# Editing a minibinder against the Thoeris protein ThsB

Target, a ThsB TIR-like domain-containing protein from Pseudomonadota: MAGTFAILIGQDTRSKHKYVRWEMEVAIEKKCRIIGINIDKSRCVVDATCPPIIRNIGAIFVPFSPKIVAYALENYKMQPNDDYHYKDEVYKRLGYT

Starting binder, 63 residues: MSSSSYYLVRIRIRDKDGDIFFDQYFVIDEDDPEVSLEDVKDFAEELKELMSDFIFEITISEL

Predicted starting complex, target first:
């Protein structure tokens, strides 16, 4: 299996990605599974904070929540295009409202 | 405190056969109003408990 790359996404994190920029580019080149973790706990991609280089490449966007991230790590399969997120039914099944 | 620091939190997860399942790091600004180093440490520990069949290697370094 190709690796998984995960990144914490927040208002300031976009400007501070210089420490992970290279690894992000390598992960995309190697077709790793990409998981974006929204610090603000949004369940979907957030245009204002998301690094452009992980948009529309089949990544999934999840909140900064251990249970949701564990679910994504165990179940999400990388897609070729688009931005993905789980539907509300998944969250309800995991005990969220 | 005399200065702001950035921390590198690395979480490496191996399956029971020793194969890398997840290997990523997170950069935390000590002064970030949205997320603290403690928040990420708590996240990592809870993730480890939820994925107890996996082997976790968690390291924290100051940049």
């Amino acid at each position: 299996m190709a690796g998984t790359f995960a990144i914490l996404i927040g208002q300031d994190t976009r400007s501070k990605h210089k420490y992970v920029r290279w690894e992000m580019e390598v992960a995309i080149e190697k077709k790793c599974r990409i998981i974006g973790i929204n610090i603000d706990k949004s369940r979907c991609v957030v245009d204002a904070t998301c690094p452009p280089i992980i948009r529309n490449i089949g990544a999934i966007f999840v909140p900064f929540s251990p249970k949701i991230v564990a679910y994504a790590l165990e179940n999400y399969k990388m897609q070729p295009n688009d931005d993905y997120h789980y539907k509300d039914e998944v969250y309800k099944r995991l005990g969220y409202t | 405190m005399s200065s702001s620091s950035y921390y590198l939190v690395r979480i490496r997860i191996r399956d029971k056969d020793g194969d890398i399942f997840f290997d990523q790091y997170f950069v935390i600004d000590e002064d970030d109003p949205e997320v603290s180093l403690e928040d990420v440490k708590d996240f990592a520990e809870e993730l480890k408990e939820l994925m107890s069949d996996f082997i976790f290697e968690i390291t924290i370094s100051e940049l």

The target site combines strand residues (T4 to L8, I37), a helical face carrying K16, Y19, V20 and E23, and a stretch from F64 to L73. The binder approaches mainly with its second strand and its helix. Every structure and binding outcome here is computed, not measured.

Each variant is made from the reference, the best design so far.

## 1. V27P, I28V

In the binder's second strand, V27 rests on target Y19 and I28 grazes target L8. Under these edits, predicted affinity goes up. Neither new residue holds a contact, though binder F54 gains target E74. The contacts don't readily explain the gain. This becomes the reference.

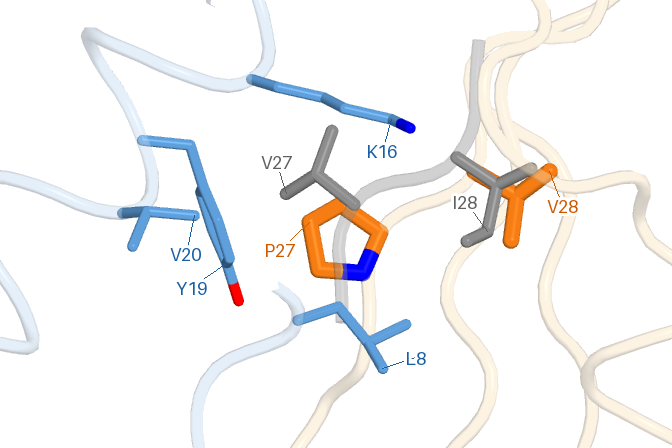
V27P and I28V near target L8, K16, Y19 and V20, with old side chains gray, new ones orange and target residues blue. These views use one predicted model apiece and draw its polar contacts as dashes; the text follows the consensus of the predictions, so the two can differ.

## 2. Y25W, F43Y, E46I, M51Q

Strand residue Y25 has no lasting contact. Helix residue F43 covers target F64, S65, P66 and V69, E46 meets P66, and loop residue M51 meets A70, L73 and E74. After these edits, predicted affinity is much lower. No reliable pose emerges, so the cause is unclear.

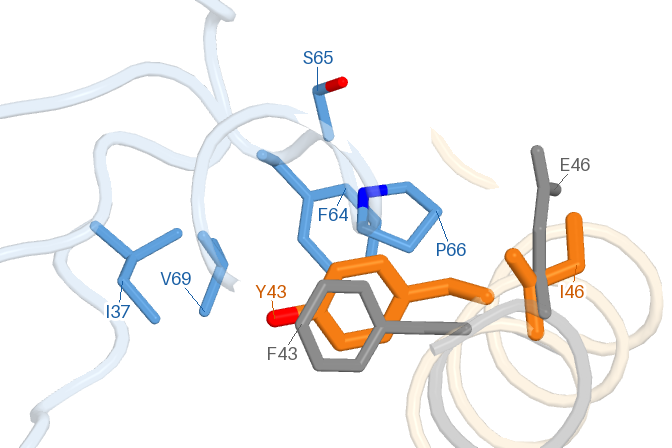
F43Y and E46I beside target F64, S65, P66 and V69.

## 3. F22Q

F22, in the second strand, lies against target T4, A6 and L73. The predicted consequence of F22Q is weakened binding. Glutamine keeps T4 and L73 but loses A6, so it probably fills this largely nonpolar spot less well.

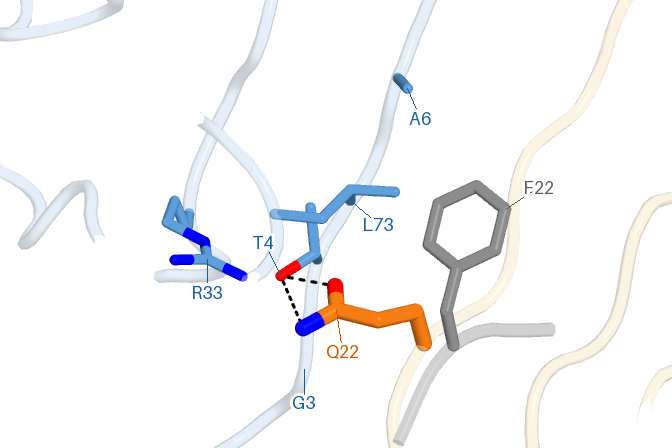
F22Q with target T4, A6, R33 and L73.

## 4. Y6V, M51S

Y6, in the first strand, brushes target Y19, while M51 spans target A70, L73 and E74. With both edits, the complex is expected to form far less readily. The pose shifts, V6 holds no contact and S51 only skims L73. Lost nonpolar surface may be responsible.

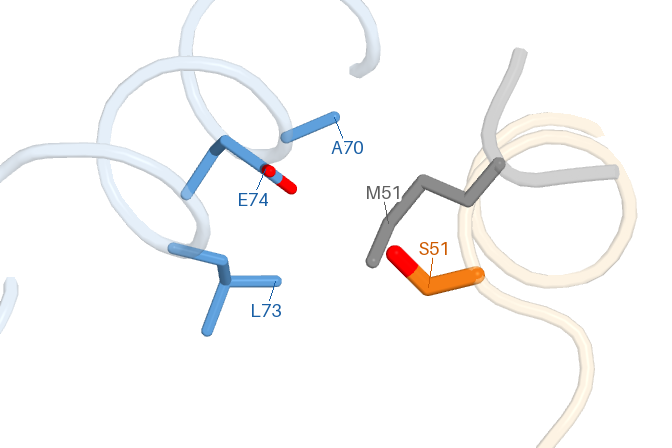
M51S with target A70, L73 and E74.

## 5. F21V, F22Y

Both phenylalanines touch target L73, and F22 also reaches T4 and A6. This variant is predicted to be strongly affinity-reducing. V21 trades L73 for backbone hydrogen bonding with T4, while Y22 keeps its partners. Either the lost ring or the added hydroxyl could be costly.

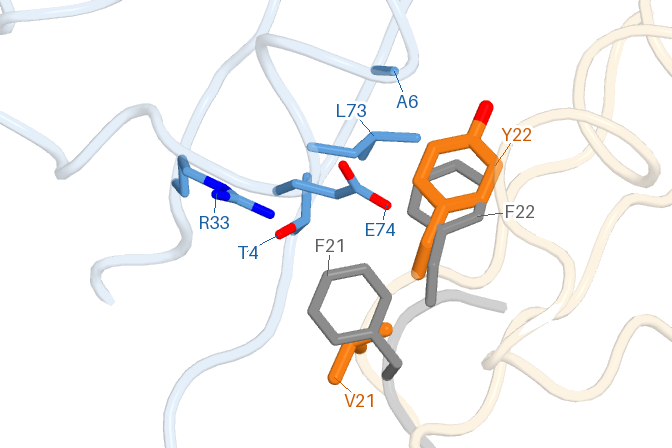
F21V and F22Y near target T4, A6 and L73.

## 6. I13V, D39P, L50I, M51K

Strand residue I13 grazes target L73, and helix residue D39 grazes F64. L50 sits against target P66, K67 and A70, with M51 alongside. The prediction is highly unfavorable, with no dependable pose. Proline could disturb the helix and lysine may suit L73 poorly, but neither is tested alone.

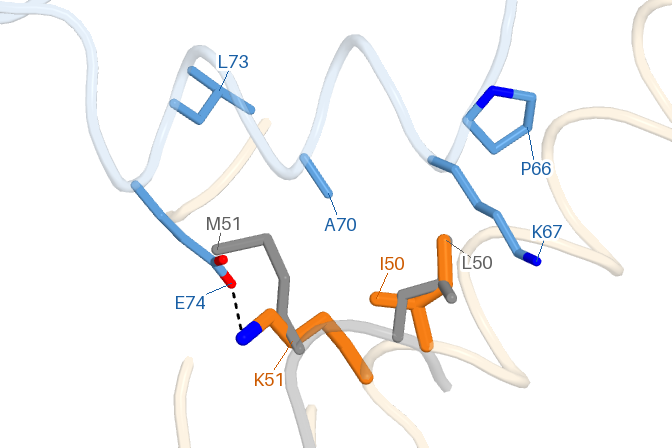
L50I and M51K near target P66, K67, A70 and L73.

## 7. F43L, M51R

F43 covers the target's F64 to V69 patch, and M51 its A70, L73 and E74. Under these edits, modelled affinity goes down sharply. The binder finds no convincing placement, perhaps because one nonpolar contact shrinks while another gains a charge.

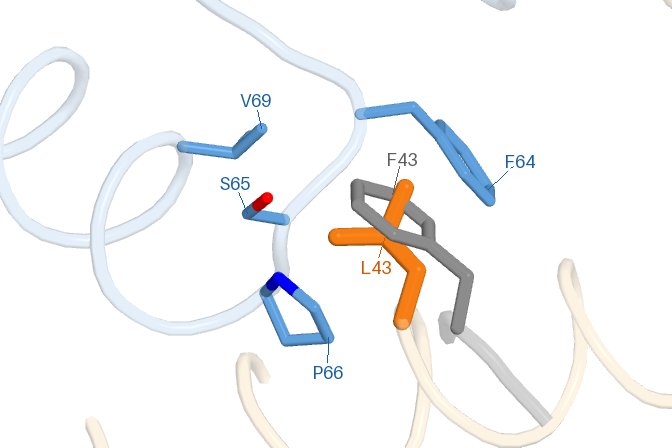
F43L with target F64, S65, P66 and V69.

## 8. F22Q, P27L

F22 contacts target T4, A6 and L73, whereas P27 has no regular partner. After these edits, predicted affinity is far lower, although Q22 hydrogen-bonds to target T4, R33 and the L73 backbone, and L27 reaches Y19. The drop exceeds that of F22Q alone, suggesting P27L adds a cost.

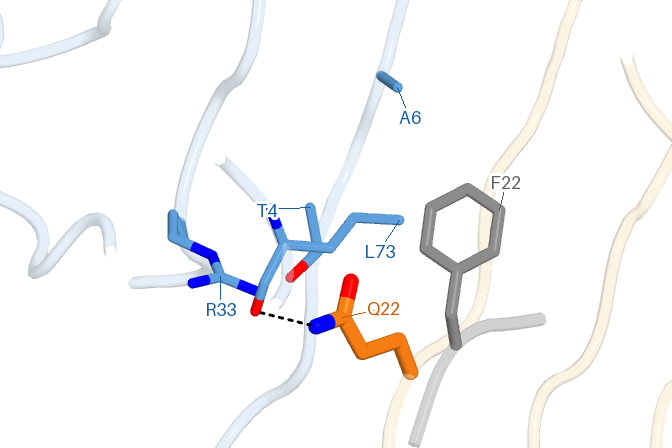
F22Q with target T4, A6, R33 and L73.

## 9. F43Y

Here the ring against target F64, S65, P66 and V69 gains a hydroxyl. The computed consequence is greatly weakened binding. Y43 keeps those partners, but binder L47 loses target V69 and L73. The hydroxyl probably fits this nonpolar patch badly and unsettles neighboring packing.

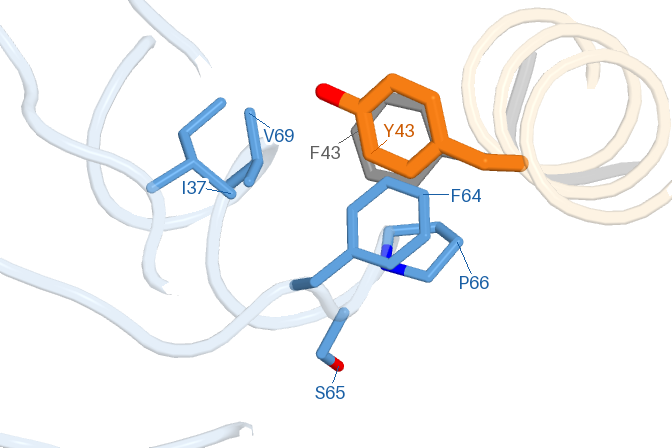
F43Y with target I37, F64, S65, P66 and V69.

## 10. Y6S, V35D

Y6 lightly touches target Y19, and loop residue V35 nestles against target I39 and F64. With these edits, the complex is expected to form much less readily. Neither replacement holds a contact, and binder E34 loses target G10 and Q11. Aspartate plausibly suits V35's greasy site poorly, though Y6S may contribute.

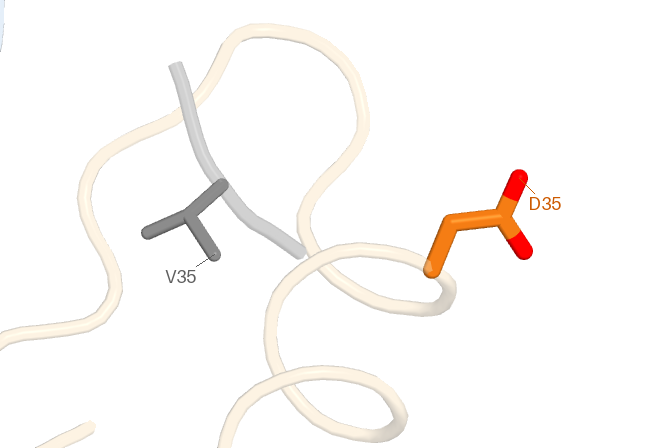
V35D, with the old binder overlaid on the new pose and no target residue close enough to draw.

## 11. F22I, Y25Q

F22 meets target T4, A6 and L73, while Y25 has no persistent contact. The pair is predicted to be affinity-reducing. Q25 just brushes target V20 and E23. I22 loses A6, as glutamine does, hinting that nonpolar character alone is not enough.

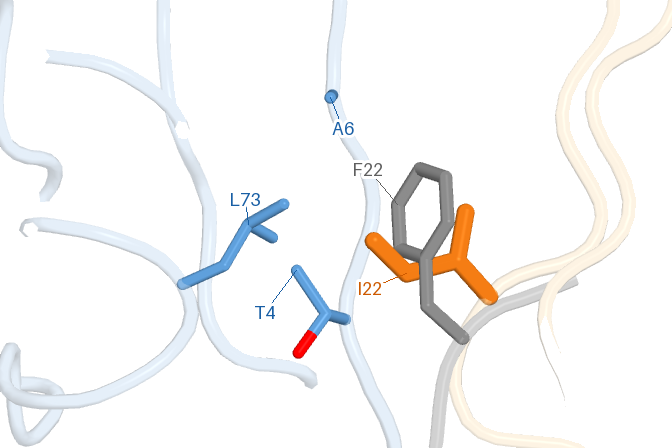
F22I with target T4, A6 and L73.

## 12. Y25W, D39W

Y25 lacks a settled partner, and D39 skims target F64. The modelled effect is strongly unfavorable. W39 now leans on F64 and W25 grazes target Y19 and E23, while binder F54 loses E74. These contacts don't explain so large a drop.

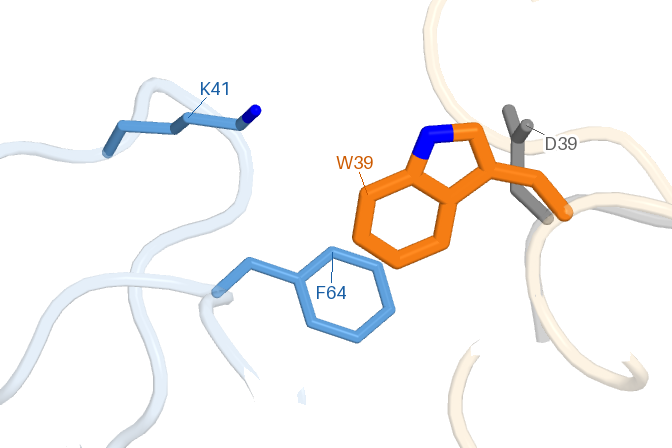
D39W beside target K41 and F64.

## 13. F22W

This edit enlarges the ring facing target T4, A6 and L73. Under F22W, predicted affinity goes down. Tryptophan keeps those partners, but binder Q24 loses its packing and hydrogen bond with target A6. The extra bulk may displace the strand.

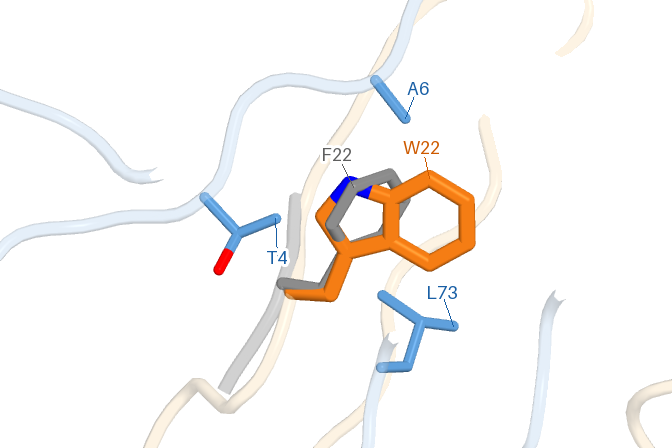
F22W with target T4, A6 and L73.

## 14. V35A, F54T

These loop residues touch the target at I39 and F64 (V35) and at E74 (F54). After the edits, computed affinity is much lower. Both positions lose their contacts and the pose shifts. As with V35D, losing valine's packing is a plausible cause, but it is not isolated.

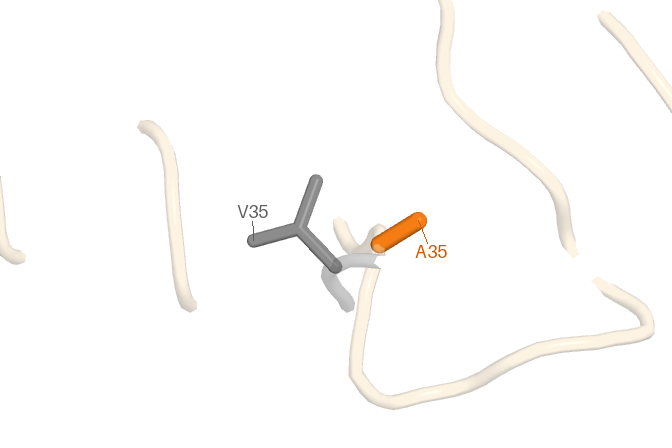
V35A, with the old binder overlaid on the new pose and no target residue near enough to show.

## 15. D29K

D29, in the second strand, only brushes target K16. The predicted consequence is strengthened binding. K29 has no lasting partner, but binder P27 gains target V20. The effect may be indirect, since a lysine near K16 offers no obvious attraction. This becomes the reference.

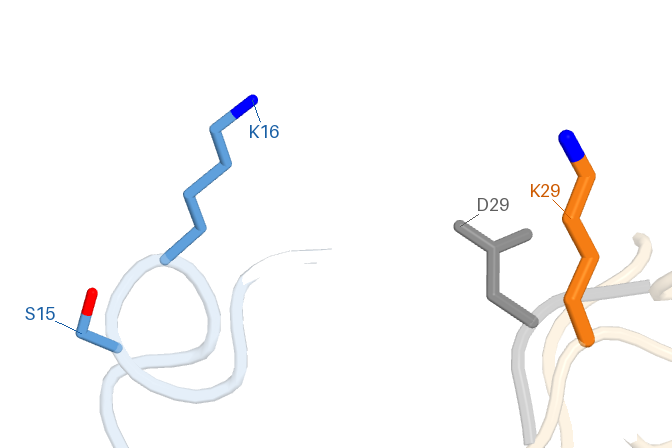
D29K near target S15 and K16.

## 16. Y7F, R14F, Q24G, E34K

Y7 and R14, in the first strand, hold no contacts. Q24 meets target F5 and A6, hydrogen-bonding to A6's backbone. Loop residue E34 touches target G10 and Q11, hydrogen-bonds to Q11's backbone and lies near the like-charged D12.

With these edits, the complex is expected to form more readily. F7 and F14 stay out of contact, G24 grazes A6, and K34 grazes target I39 and D40. In a shifted pose, binder Y6 hydrogen-bonds to target D12, binder L8 meets V20, and F21 pairs with T4's backbone. Less repulsion or a closer strand fit could help, but no single edit earns the credit. This becomes the reference.

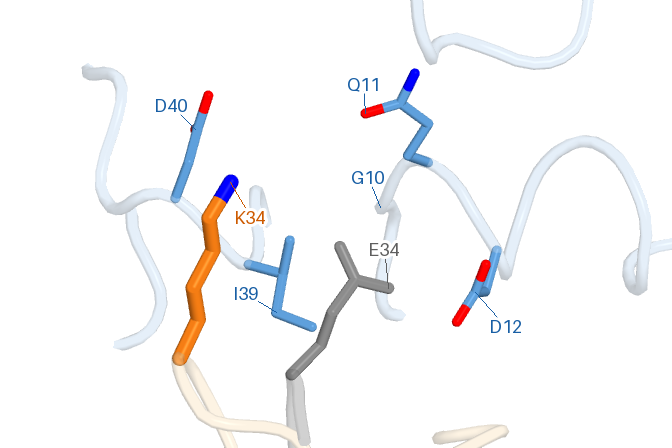
E34K with target G10, Q11, D12, I39 and D40.

## 17. Y6E, F21I, P27V, T59E

Y6 contacts target D12 and K16, F21 meets T4 and L73, and P27 skims target L8. T59, in the third strand, has no partner. The set is predicted to be roughly affinity-neutral. E6 forms a salt bridge with K16, while I21 keeps the T4 backbone bond but loses L73. Gains and losses may cancel, and the reference stays.

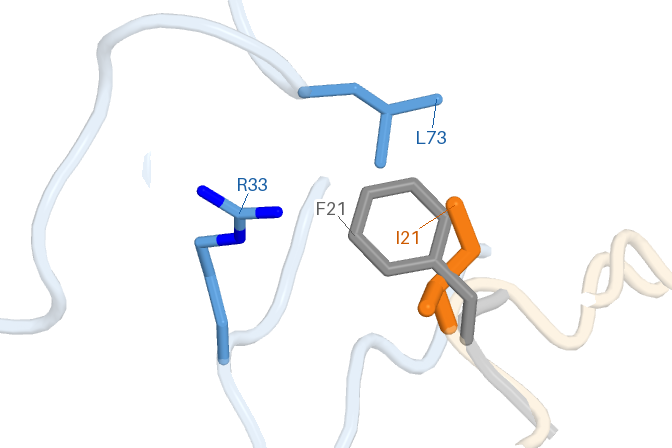
F21I near target R33 and L73.

## 18. I20L, F21V

Loop residue I20 grazes target G3, while F21 pairs with T4 and touches L73. The prediction shows essentially no effect, so the reference stays. L20 still grazes G3, and V21 only brushes T4 and L73. The ring at 21 seems dispensable here, which casts suspicion on F22Y in variant 5, although that reference differed.

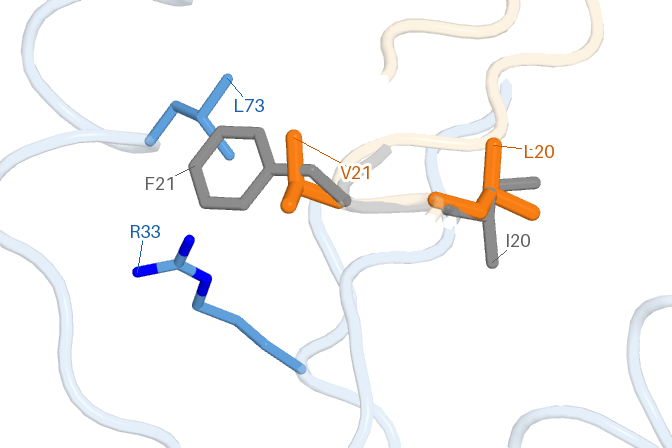
I20L and F21V near target R33 and L73.

## 19. F43M

F43 still covers target F64, S65, P66 and V69. Under F43M, predicted affinity goes down. Methionine misses V69, and binder L47 loses V69 and A70. A flexible chain probably supports this patch less well than a ring.

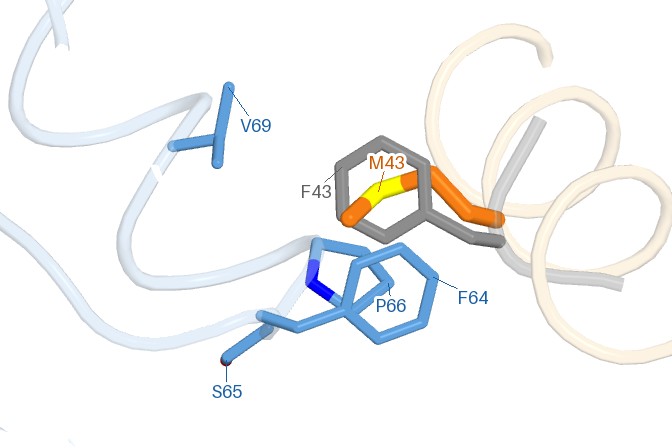
F43M with target F64, S65, P66 and V69.

## What this target wants

The best design is variant 16, with predicted binding far better than the start's and a confidently modelled interface. It carries Y7F, R14F, Q24G, V27P, I28V, D29K and E34K.

Final binder: MSSSSYFLVRIRIFDKDGDIFFDGYFPVKEDDPKVSLEDVKDFAEELKELMSDFIFEITISEL

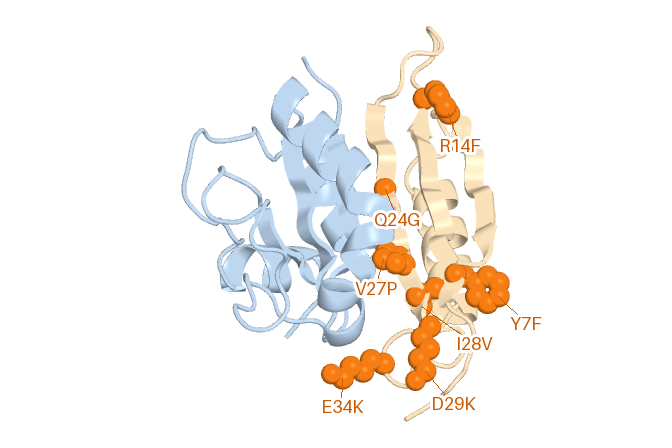
The final complex, with the target pale blue, the binder pale orange and changed side chains as orange spheres.

The predictions favor a binder strand that pairs backbone to backbone, through F21, D23 and Y25, with target T4, A6 and L8. Nonpolar side chains flank it: binder F26 against target L8, I37 and F64, V35 against I39 and F64, and L47, L50 and M51 along P66 to L73.

The clearest preferences are for phenylalanine at binder positions 22 and 43, where even conservative single edits lower predicted affinity. V35 and a nonpolar residue at 51 also look worth keeping, though that evidence comes from combined edits. Position 21 tolerates smaller nonpolar residues in the final setting.

The predictions favor variants that drop the acids at 29 and 34, but only D29K is tested alone. They argue against adding polar groups to the nonpolar patches, enlarging F22, or assuming that a new hydrogen bond makes up for lost packing.